# Mutating a nanobody against a Bacillota anti-sigma factor antagonist

Target, an anti-sigma factor antagonist from Bacillota (possibly a single domain): MPLTVKKQGEKLVASIRGDIDHHSALALRNAIDEAISRFRSKTLVLDFSEVTFMDSSGVGLVLGRYRNICAYGGELELRGLSLRHMKIMKLSGIEKIAKIKGGEENVKAAK

Starting nanobody (VHH): EVQLVESGGGQVETGGSLRLSCQASGSVSDILRIAWFRQRPGKEREFVATIVFALDFTTYGSSVKGRFTISRDNAKSTVYLQMNSLKPEDTAVYYCYANTQDSYSWGQGTQVTVSS

Co-folded model of the target and the binder:
């Protein structure tokens, strides 16, 4: 399963594994949106710590989920971005809509 | 740190209009979005409307869509909620909410009472 979704307190955590590209983004979108509507948590967390490849489809995935969670009055947090993927998100202006927690450091600090 | 003060609440008859204001102060340039929530007697807070600063994007809760409009002053210190066609079920304490990268802020609320 390339996606795991779990409720952790007030947060809904979607942990993505593998590639985010035009092909995989639709399935990820649908699964995450279903979980948002079911749990209606105040915070959606997208965890990228096991993402191996991400192109511009990753930015679209984030923007779409942000618009969706906003319709329920919620907010978005990104975790586990590698330094490369964090730069892509920041260059795309994502920090203006979502909280970005540290990337490579967070993965390593888990030890 | 952001502080929020709501104003414009009051009493109005069914079908009437009110305009709420949310004035932000402090680190206002750090605000990502401002939203309105409301709390009806005996109920949990529910979403009313949001405006996302970077995207010029607004959205509304289903119970208020078409009747309420969220907007902001171009100076970016004040956000408004225009409430039209008010119903008794709109009676609630209305709260302004803001988030930044590092924190969240709530206002103290303003009472809106819609009489029959």
């Amino acid at each position: 399963m390339p996606l795991t979704v779990k409720k952790q307190g007030e947060k809904l955590v979607a942990s993505i594994r593998g590639d985010i590209d035009h092909h995989s983004a639709l399935a990820l979108r649908n699964a995450i949106d279903e979980a948002i509507s079911r749990f209606r948590s105040k915070t959606l967390v997208l965890d990228f710590s096991e993402v191996t490849f991400m192109d511009s489809s990753g930015v679209g995935l984030v923007l779409g989920r942000y618009r969706n969670i906003c319709a329920y009055g919620g907010e978005l947090e990104l975790r586990g971005l590698s330094l490369r993927h964090m730069k892509i998100m920041k260059l795309s202006g994502i920090e203006k809509i979502a909280k970005i927690k540290g990337g490579e450091e967070n993965v390593k600090a888990a030890k | 740190e952001v502080q929020l003060v709501e104003s414009g609440g009051g009493q109005v008859e069914t079908g009437g209009s009110l305009r709420l204001s949310c004035q932000a102060s402090g680190s206002v340039s750090d605000i990502l979005r401002i939203a309105w929530f409301r709390q009806r007697p005996g109920k949990e807070r529910e979403f009313v409307a949001t405006i996302v600063f970077a995207l010029d994007f607004t959205t509304y809760g289903s119970s208020v869509k078409g009747r309420f409009t969220i907007s902001r002053d171009n100076a970016k210190s004040t956000v408004y909620l225009q409430m039209n066609s008010l119903k008794p079920e709109d009676t609630a304490v209305y709260y302004c909410y803001a988030n930044t990268q590092d924190s969240y802020s709530w206002g103290q609320g303003t009472q809106v009472t819609v009489s029959s």

The site comprises the target's helical residues Y66, R67, C70, A71, Y72 and E95 to I97, its strand residues E75, K99 and I100, and its loop residues G73, G74 and A98. The nanobody meets it with all three CDRs and part of the framework. Numbering is sequential along each chain, not by an antibody scheme.

All structures and outcomes here are computed predictions, and none was measured in the lab. Each variant mutates the nanobody and is compared with the baseline, the best design up to that point.

## 1. R33->H

R33->H in CDR1 is predicted to weaken binding. The arginine forms a salt bridge with target E75 and a hydrogen bond to the target's G74 backbone, whereas the variant cannot be placed reliably. Histidine, shorter and mostly neutral, probably cannot replace that reach and charge. R33 stays.

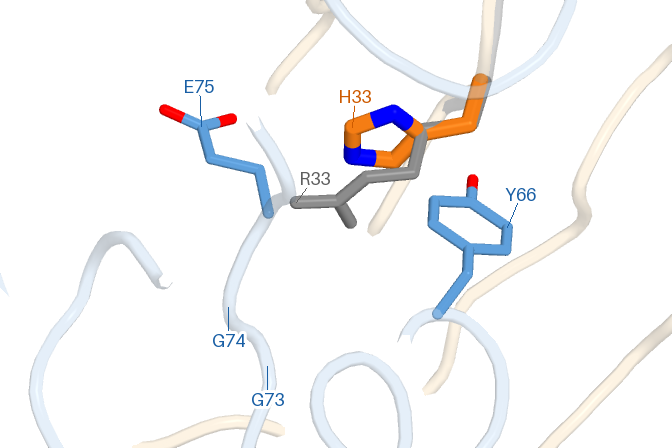
R33->H is overlaid on the earlier pose near target Y66, G73, G74 and E75, with the old side chain gray, the new one orange and target residues blue. Here and below, any dashes link polar atoms that lie close in one sampled model; the description keeps to bonds found in a majority of the models.

## 2. L32->M

L32->M in CDR1 is predicted to strengthen binding substantially. Leucine packs against target K96, while methionine also reaches I97 and A98. Its longer, flexible, nonpolar chain appears to follow this surface better than branched leucine. M32 enters the baseline.

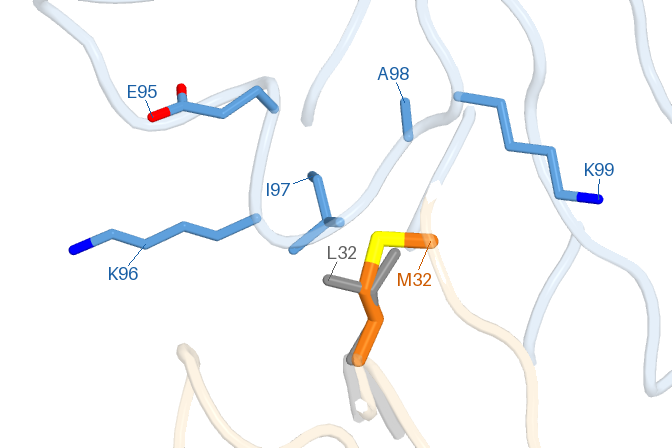
L32->M is shown beside target residues E95 to K99.

## 3. M32->L and F57->L

Together, M32->L in CDR1 and F57->L in CDR2 are predicted to weaken binding sharply. L32 again contacts only target K96. F57 lies against target R67 and C70, but L57 merely grazes R67. Binder T59 gains a hydrogen bond to the target's C70 backbone, and binder R33 loses its bond to G74. Undoing the previous gain probably contributes, so the cost of L57 alone is unknown. Neither mutation is kept.

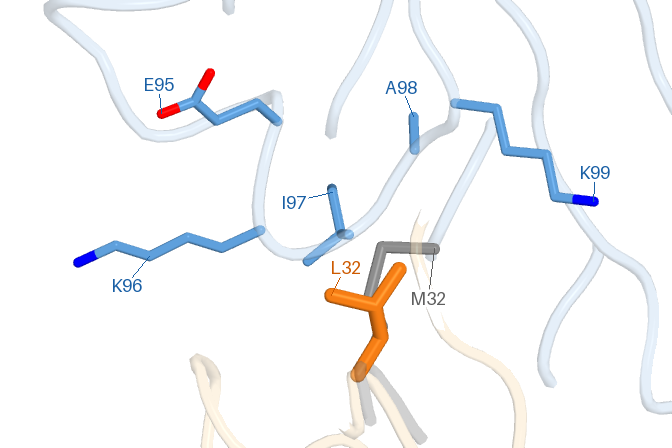
M32->L is shown beside target residues E95 to K99.

## 4. R33->M and T59->V

A large loss of predicted binding follows R33->M in CDR1 with T59->V in CDR2. The variant has no dependable pose. Methionine is long but cannot reproduce arginine's polar bonds to target G74 and E75, while valine keeps threonine's shape but removes a hydroxyl near target C70. Their effects cannot be separated, and both are dropped.

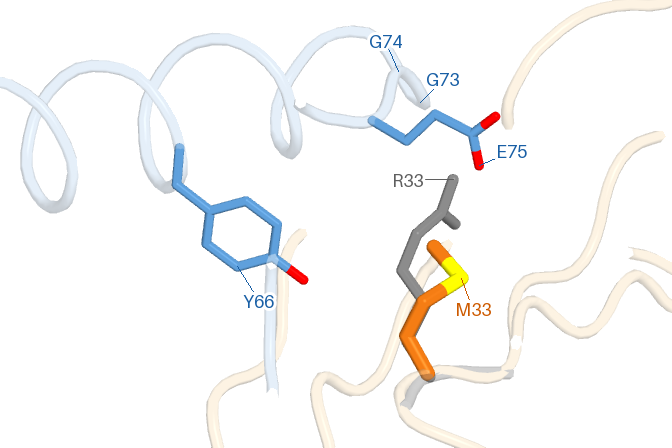
R33->M is overlaid on the earlier pose near target Y66, G73, G74 and E75.

## 5. M32->Q and V52->M

The pair M32->Q in CDR1 and V52->M in CDR2 is predicted to weaken binding greatly. The model no longer settles on a pose. Glutamine brings a polar amide where methionine covers target K96 to A98, and M52 may be too long for valine's place against target Y66. Either could be responsible. The baseline stands.

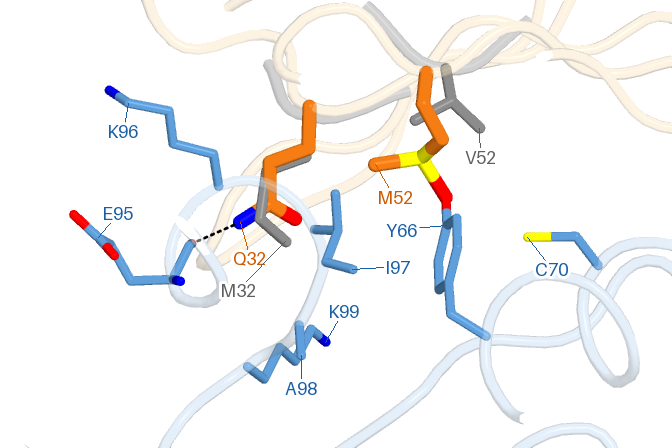
M32->Q and V52->M are shown with target Y66, C70 and E95 to K99.

## 6. L55->I

L55->I in CDR2 is predicted to leave binding essentially unchanged. Both isomers pack against target Y66 and I97, suggesting that this nonpolar patch accepts either branching pattern. The baseline retains L55.

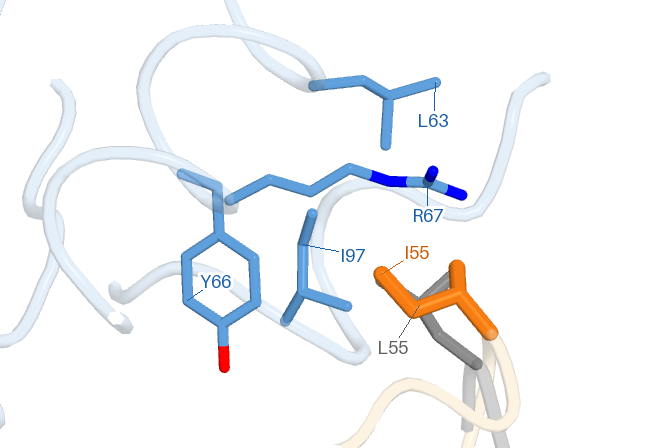
L55->I is shown with target L63, Y66, R67 and I97.

## 7. F57->V

F57->V in CDR2 is predicted to weaken binding markedly. Phenylalanine's packing on target R67 and C70 gives way to no lasting contact. Binder T59 picks up target A71, but R33 again loses its hydrogen bond to target G74. As with leucine, a smaller aliphatic side chain seems unable to span the surface that the ring covers. F57 remains.

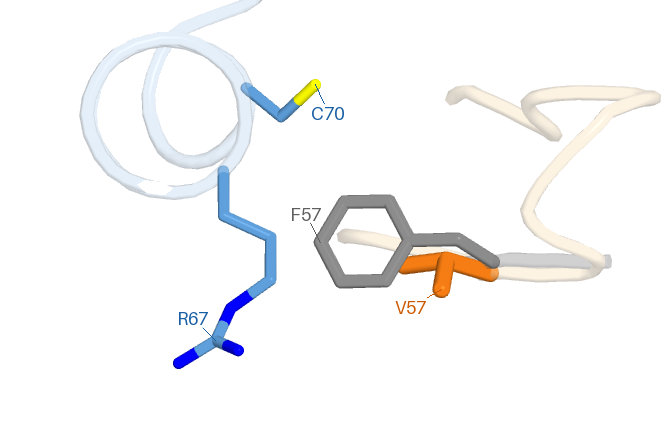
F57->V is shown with target R67 and C70.

## 8. R33->A

With R33->A in CDR1, binding is predicted to weaken greatly. No reliable pose emerges. A methyl group can neither donate a hydrogen bond to target G74 nor pair with E75, which supports a need for a long polar side chain here. The mutation is discarded.

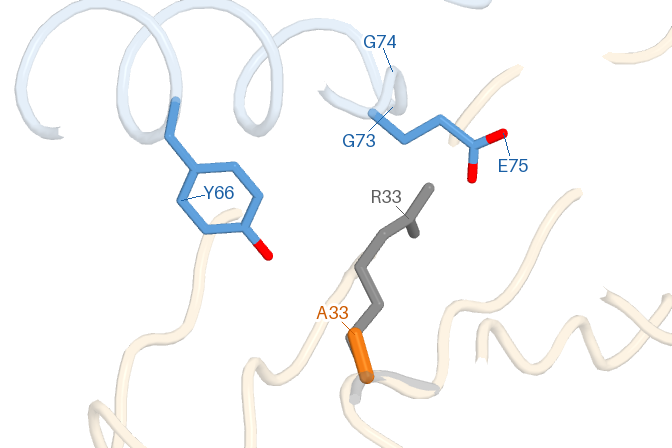
R33->A is overlaid on the earlier pose near target Y66, G73, G74 and E75.

## 9. A54->W

A54->W in CDR2 is predicted to weaken binding. Tryptophan extends alanine's contact with target K96 to S92 and G93, and binder T50 now touches target C70. However, binder L55 loses target Y66, and binder N99 loses its hydrogen bond to target E75. The bulky ring may shift the nanobody, trading useful contacts for peripheral ones. A54 is retained.

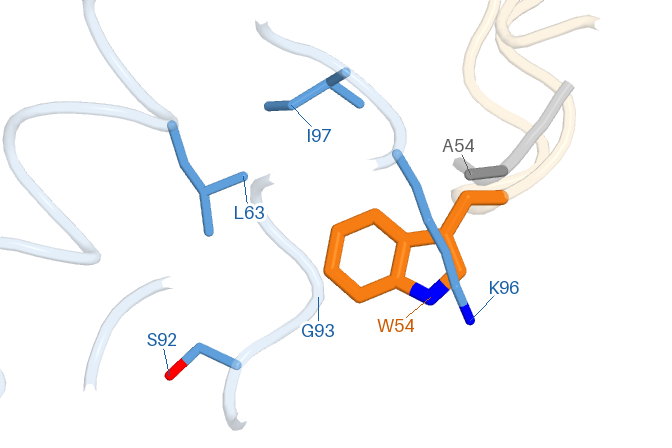
A54->W is shown with target L63, S92, G93, K96 and I97.

## 10. T100->Y

T100->Y in CDR3 is predicted to weaken binding considerably. Both side chains only brush target K99, so the contacts do not explain the loss. An effect on loop shape is possible. T100 stays.

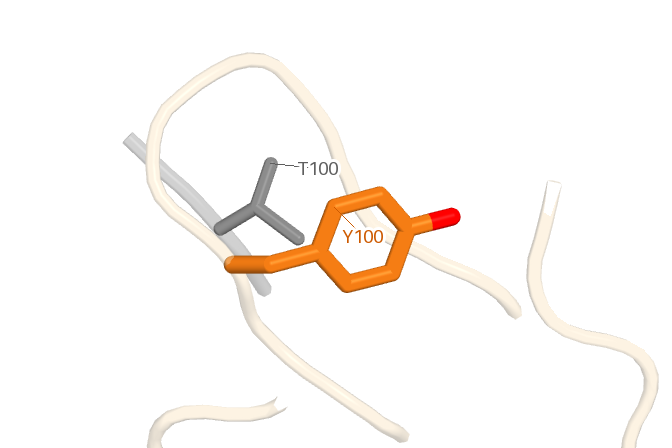
T100->Y is shown with no target residue close enough to draw.

## 11. N99->R

Predicted binding falls steeply with N99->R in CDR3. Asparagine hydrogen-bonds to target E75, but the arginine variant has no trustworthy pose. Although its charge complements E75, arginine may be too large for this space or be repelled by nearby target K99. The baseline keeps N99.

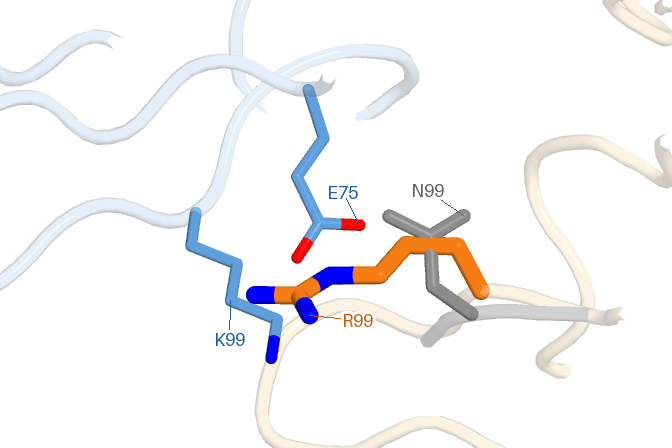
N99->R is overlaid on the earlier pose near target E75 and K99.

## 12. Y97->E

Y97->E in CDR3 is predicted to weaken binding. Tyrosine's hydrogen bond to target E75 disappears, and glutamate makes no stable contact. Binder R33 and N99 also lose their bonds to E75, although the binder's T100 backbone gains a hydrogen bond to target K99. Replacing a donor with a negative charge probably disrupts the network around E75. Y97 is kept.

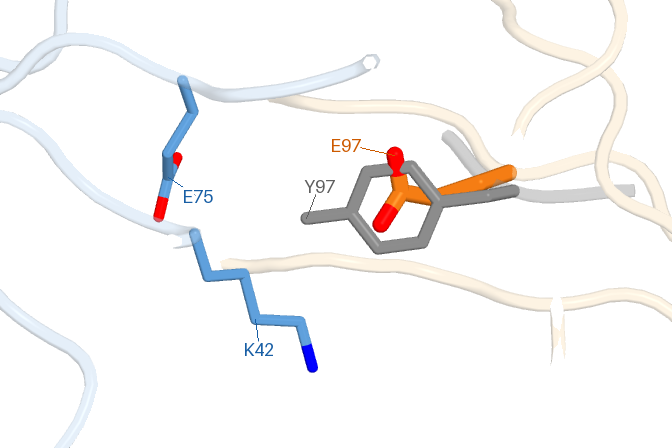
Y97->E is shown with target K42 and E75.

## 13. S103->R

S103->R in CDR3 is predicted to weaken binding severely. Serine and arginine alike make only marginal contact with target K99. Repulsion from that lysine is conceivable, but the contacts offer no clear cause. The baseline is unchanged.

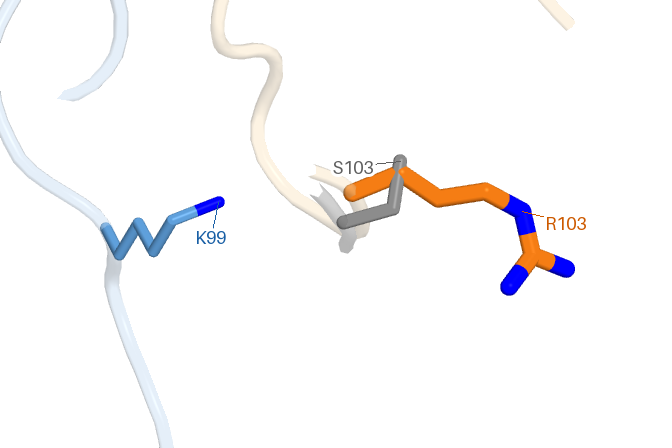
S103->R is shown with target K99.

## 14. V52->T

V52->T in CDR2 is predicted to strengthen binding. Threonine preserves valine's packing against target Y66 and adds a hydrogen bond to it. Exchanging a methyl for a hydroxyl likely supplies a polar partner without adding bulk. T52 joins M32 in the baseline.

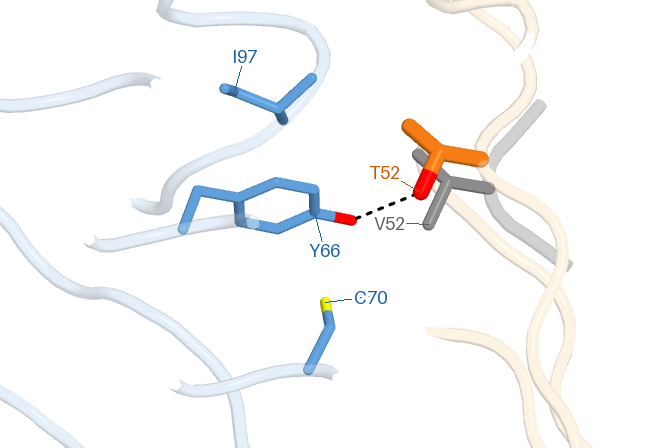
V52->T is shown with target Y66, C70 and I97.

## 15. T50->D and T59->N

Combining T50->D and T59->N in CDR2 is predicted to weaken binding sharply. Both threonines pack against target C70 in the current baseline, and the variant cannot be positioned with confidence. A carboxylate and an amide may suit this largely nonpolar spot poorly, though neither is tested alone. Both threonines remain.

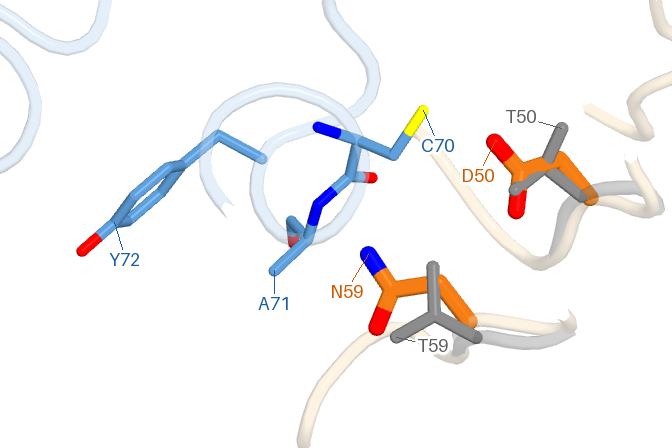
T59->N and T50->D are overlaid on the earlier pose near target C70, A71 and Y72.

## 16. L55->I and Y104->R

Together, L55->I in CDR2 and Y104->R in CDR3 are predicted to strengthen binding. I55 keeps leucine's packing on target Y66 and I97 but gives up a contact with L63. Y104, which initially engaged target E75 and K99, has no persistent contact in this baseline, whereas R104 forms a salt bridge with E75. Because L55->I alone was neutral in variant 6, the salt bridge is the likelier source of the gain, although that test preceded T52. Both mutations are carried forward.

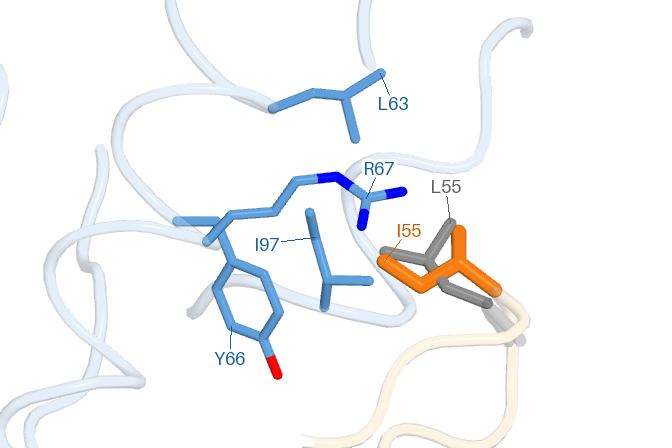
L55->I is shown with target L63, Y66, R67 and I97.

## 17. R33->G

R33->G in CDR1 is predicted to weaken binding greatly. In this baseline, R33 hydrogen-bonds to the target's G74 backbone but no longer pairs with E75. Removing it still leaves no reliable pose, suggesting that its role goes beyond the salt bridge. Glycine may also loosen the loop. R33 is retained.

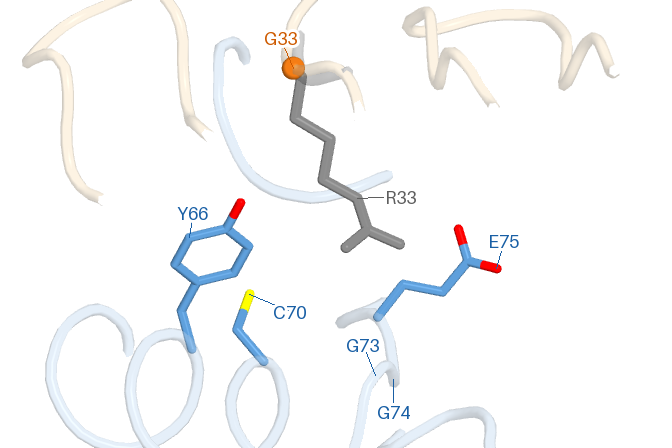
R33->G is overlaid on the earlier pose near target Y66, C70, G73, G74 and E75.

## 18. Q101->L and R104->K

In CDR3, Q101->L with R104->K is predicted to weaken binding substantially. Glutamine hydrogen-bonds to the target backbone at E95, A98 and I100 and packs against K99, while leucine only skims E95. K104 preserves the salt bridge with target E75, and binder M32 loses target A98. Loss of the amide is the more plausible cause, but neither mutation is isolated. Both are dropped.

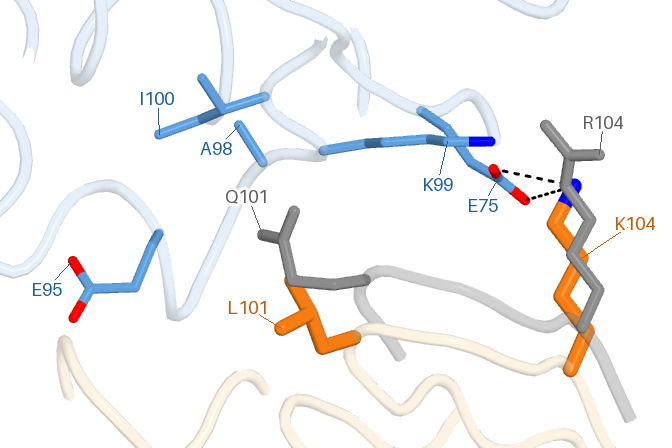
Q101->L and R104->K are shown with target E75, E95, A98, K99 and I100.

## The best design and what the target favors

The best design is variant 16, which carries L32->M, V52->T, L55->I and Y104->R. Its interface is modelled with confidence, and it is predicted to bind much more strongly than the starting nanobody.

Final sequence: EVQLVESGGGQVETGGSLRLSCQASGSVSDIMRIAWFRQRPGKEREFVATITFAIDFTTYGSSVKGRFTISRDNAKSTVYLQMNSLKPEDTAVYYCYANTQDSRSWGQGTQVTVSS

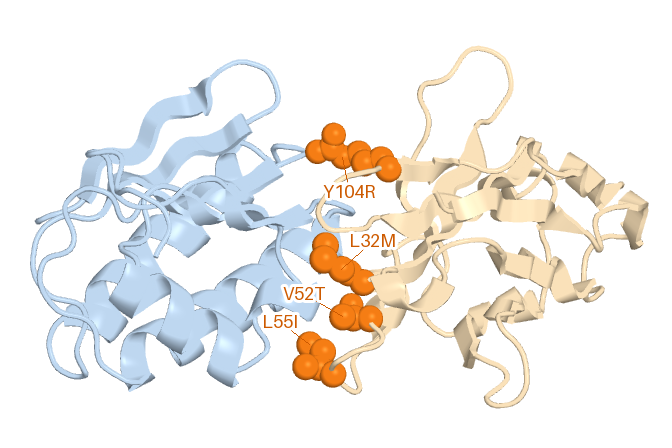
The final complex shows the target in pale blue, the binder in pale orange and the side chains that differ from the start as orange spheres.

The predictions favor close-fitting cover for the target's helical surface. On the binder, this means flexible, nonpolar M32 against target K96 to A98, small A54 against K96, and leucine or isoleucine at 55 against Y66 and I97. Binder T52 offers target Y66 both packing and a hydroxyl, while aromatic F57 spans target Y66, R67 and C70. Binder T59 rests on target C70, and framework F47, never varied, covers target A71 to G73.

The target's strands and loops call for well-placed polar groups. Its E75 accepts hydrogen bonds from binder Y97 and N99 and a salt bridge from binder R104. Its exposed backbone pairs with binder R33 at G74, and with the amide of binder Q101 at E95, A98 and I100.

The predictions argue against replacing binder R33, shrinking F57, putting a large ring at 54 or placing an acid at 97. They also disfavor tyrosine at 100 and arginine at 99 or 103, so positive charge appears useful only where it fits. Making binder positions 50 and 59 more polar, or removing the amide at 101, also looks unfavorable, though that evidence comes only from paired mutations.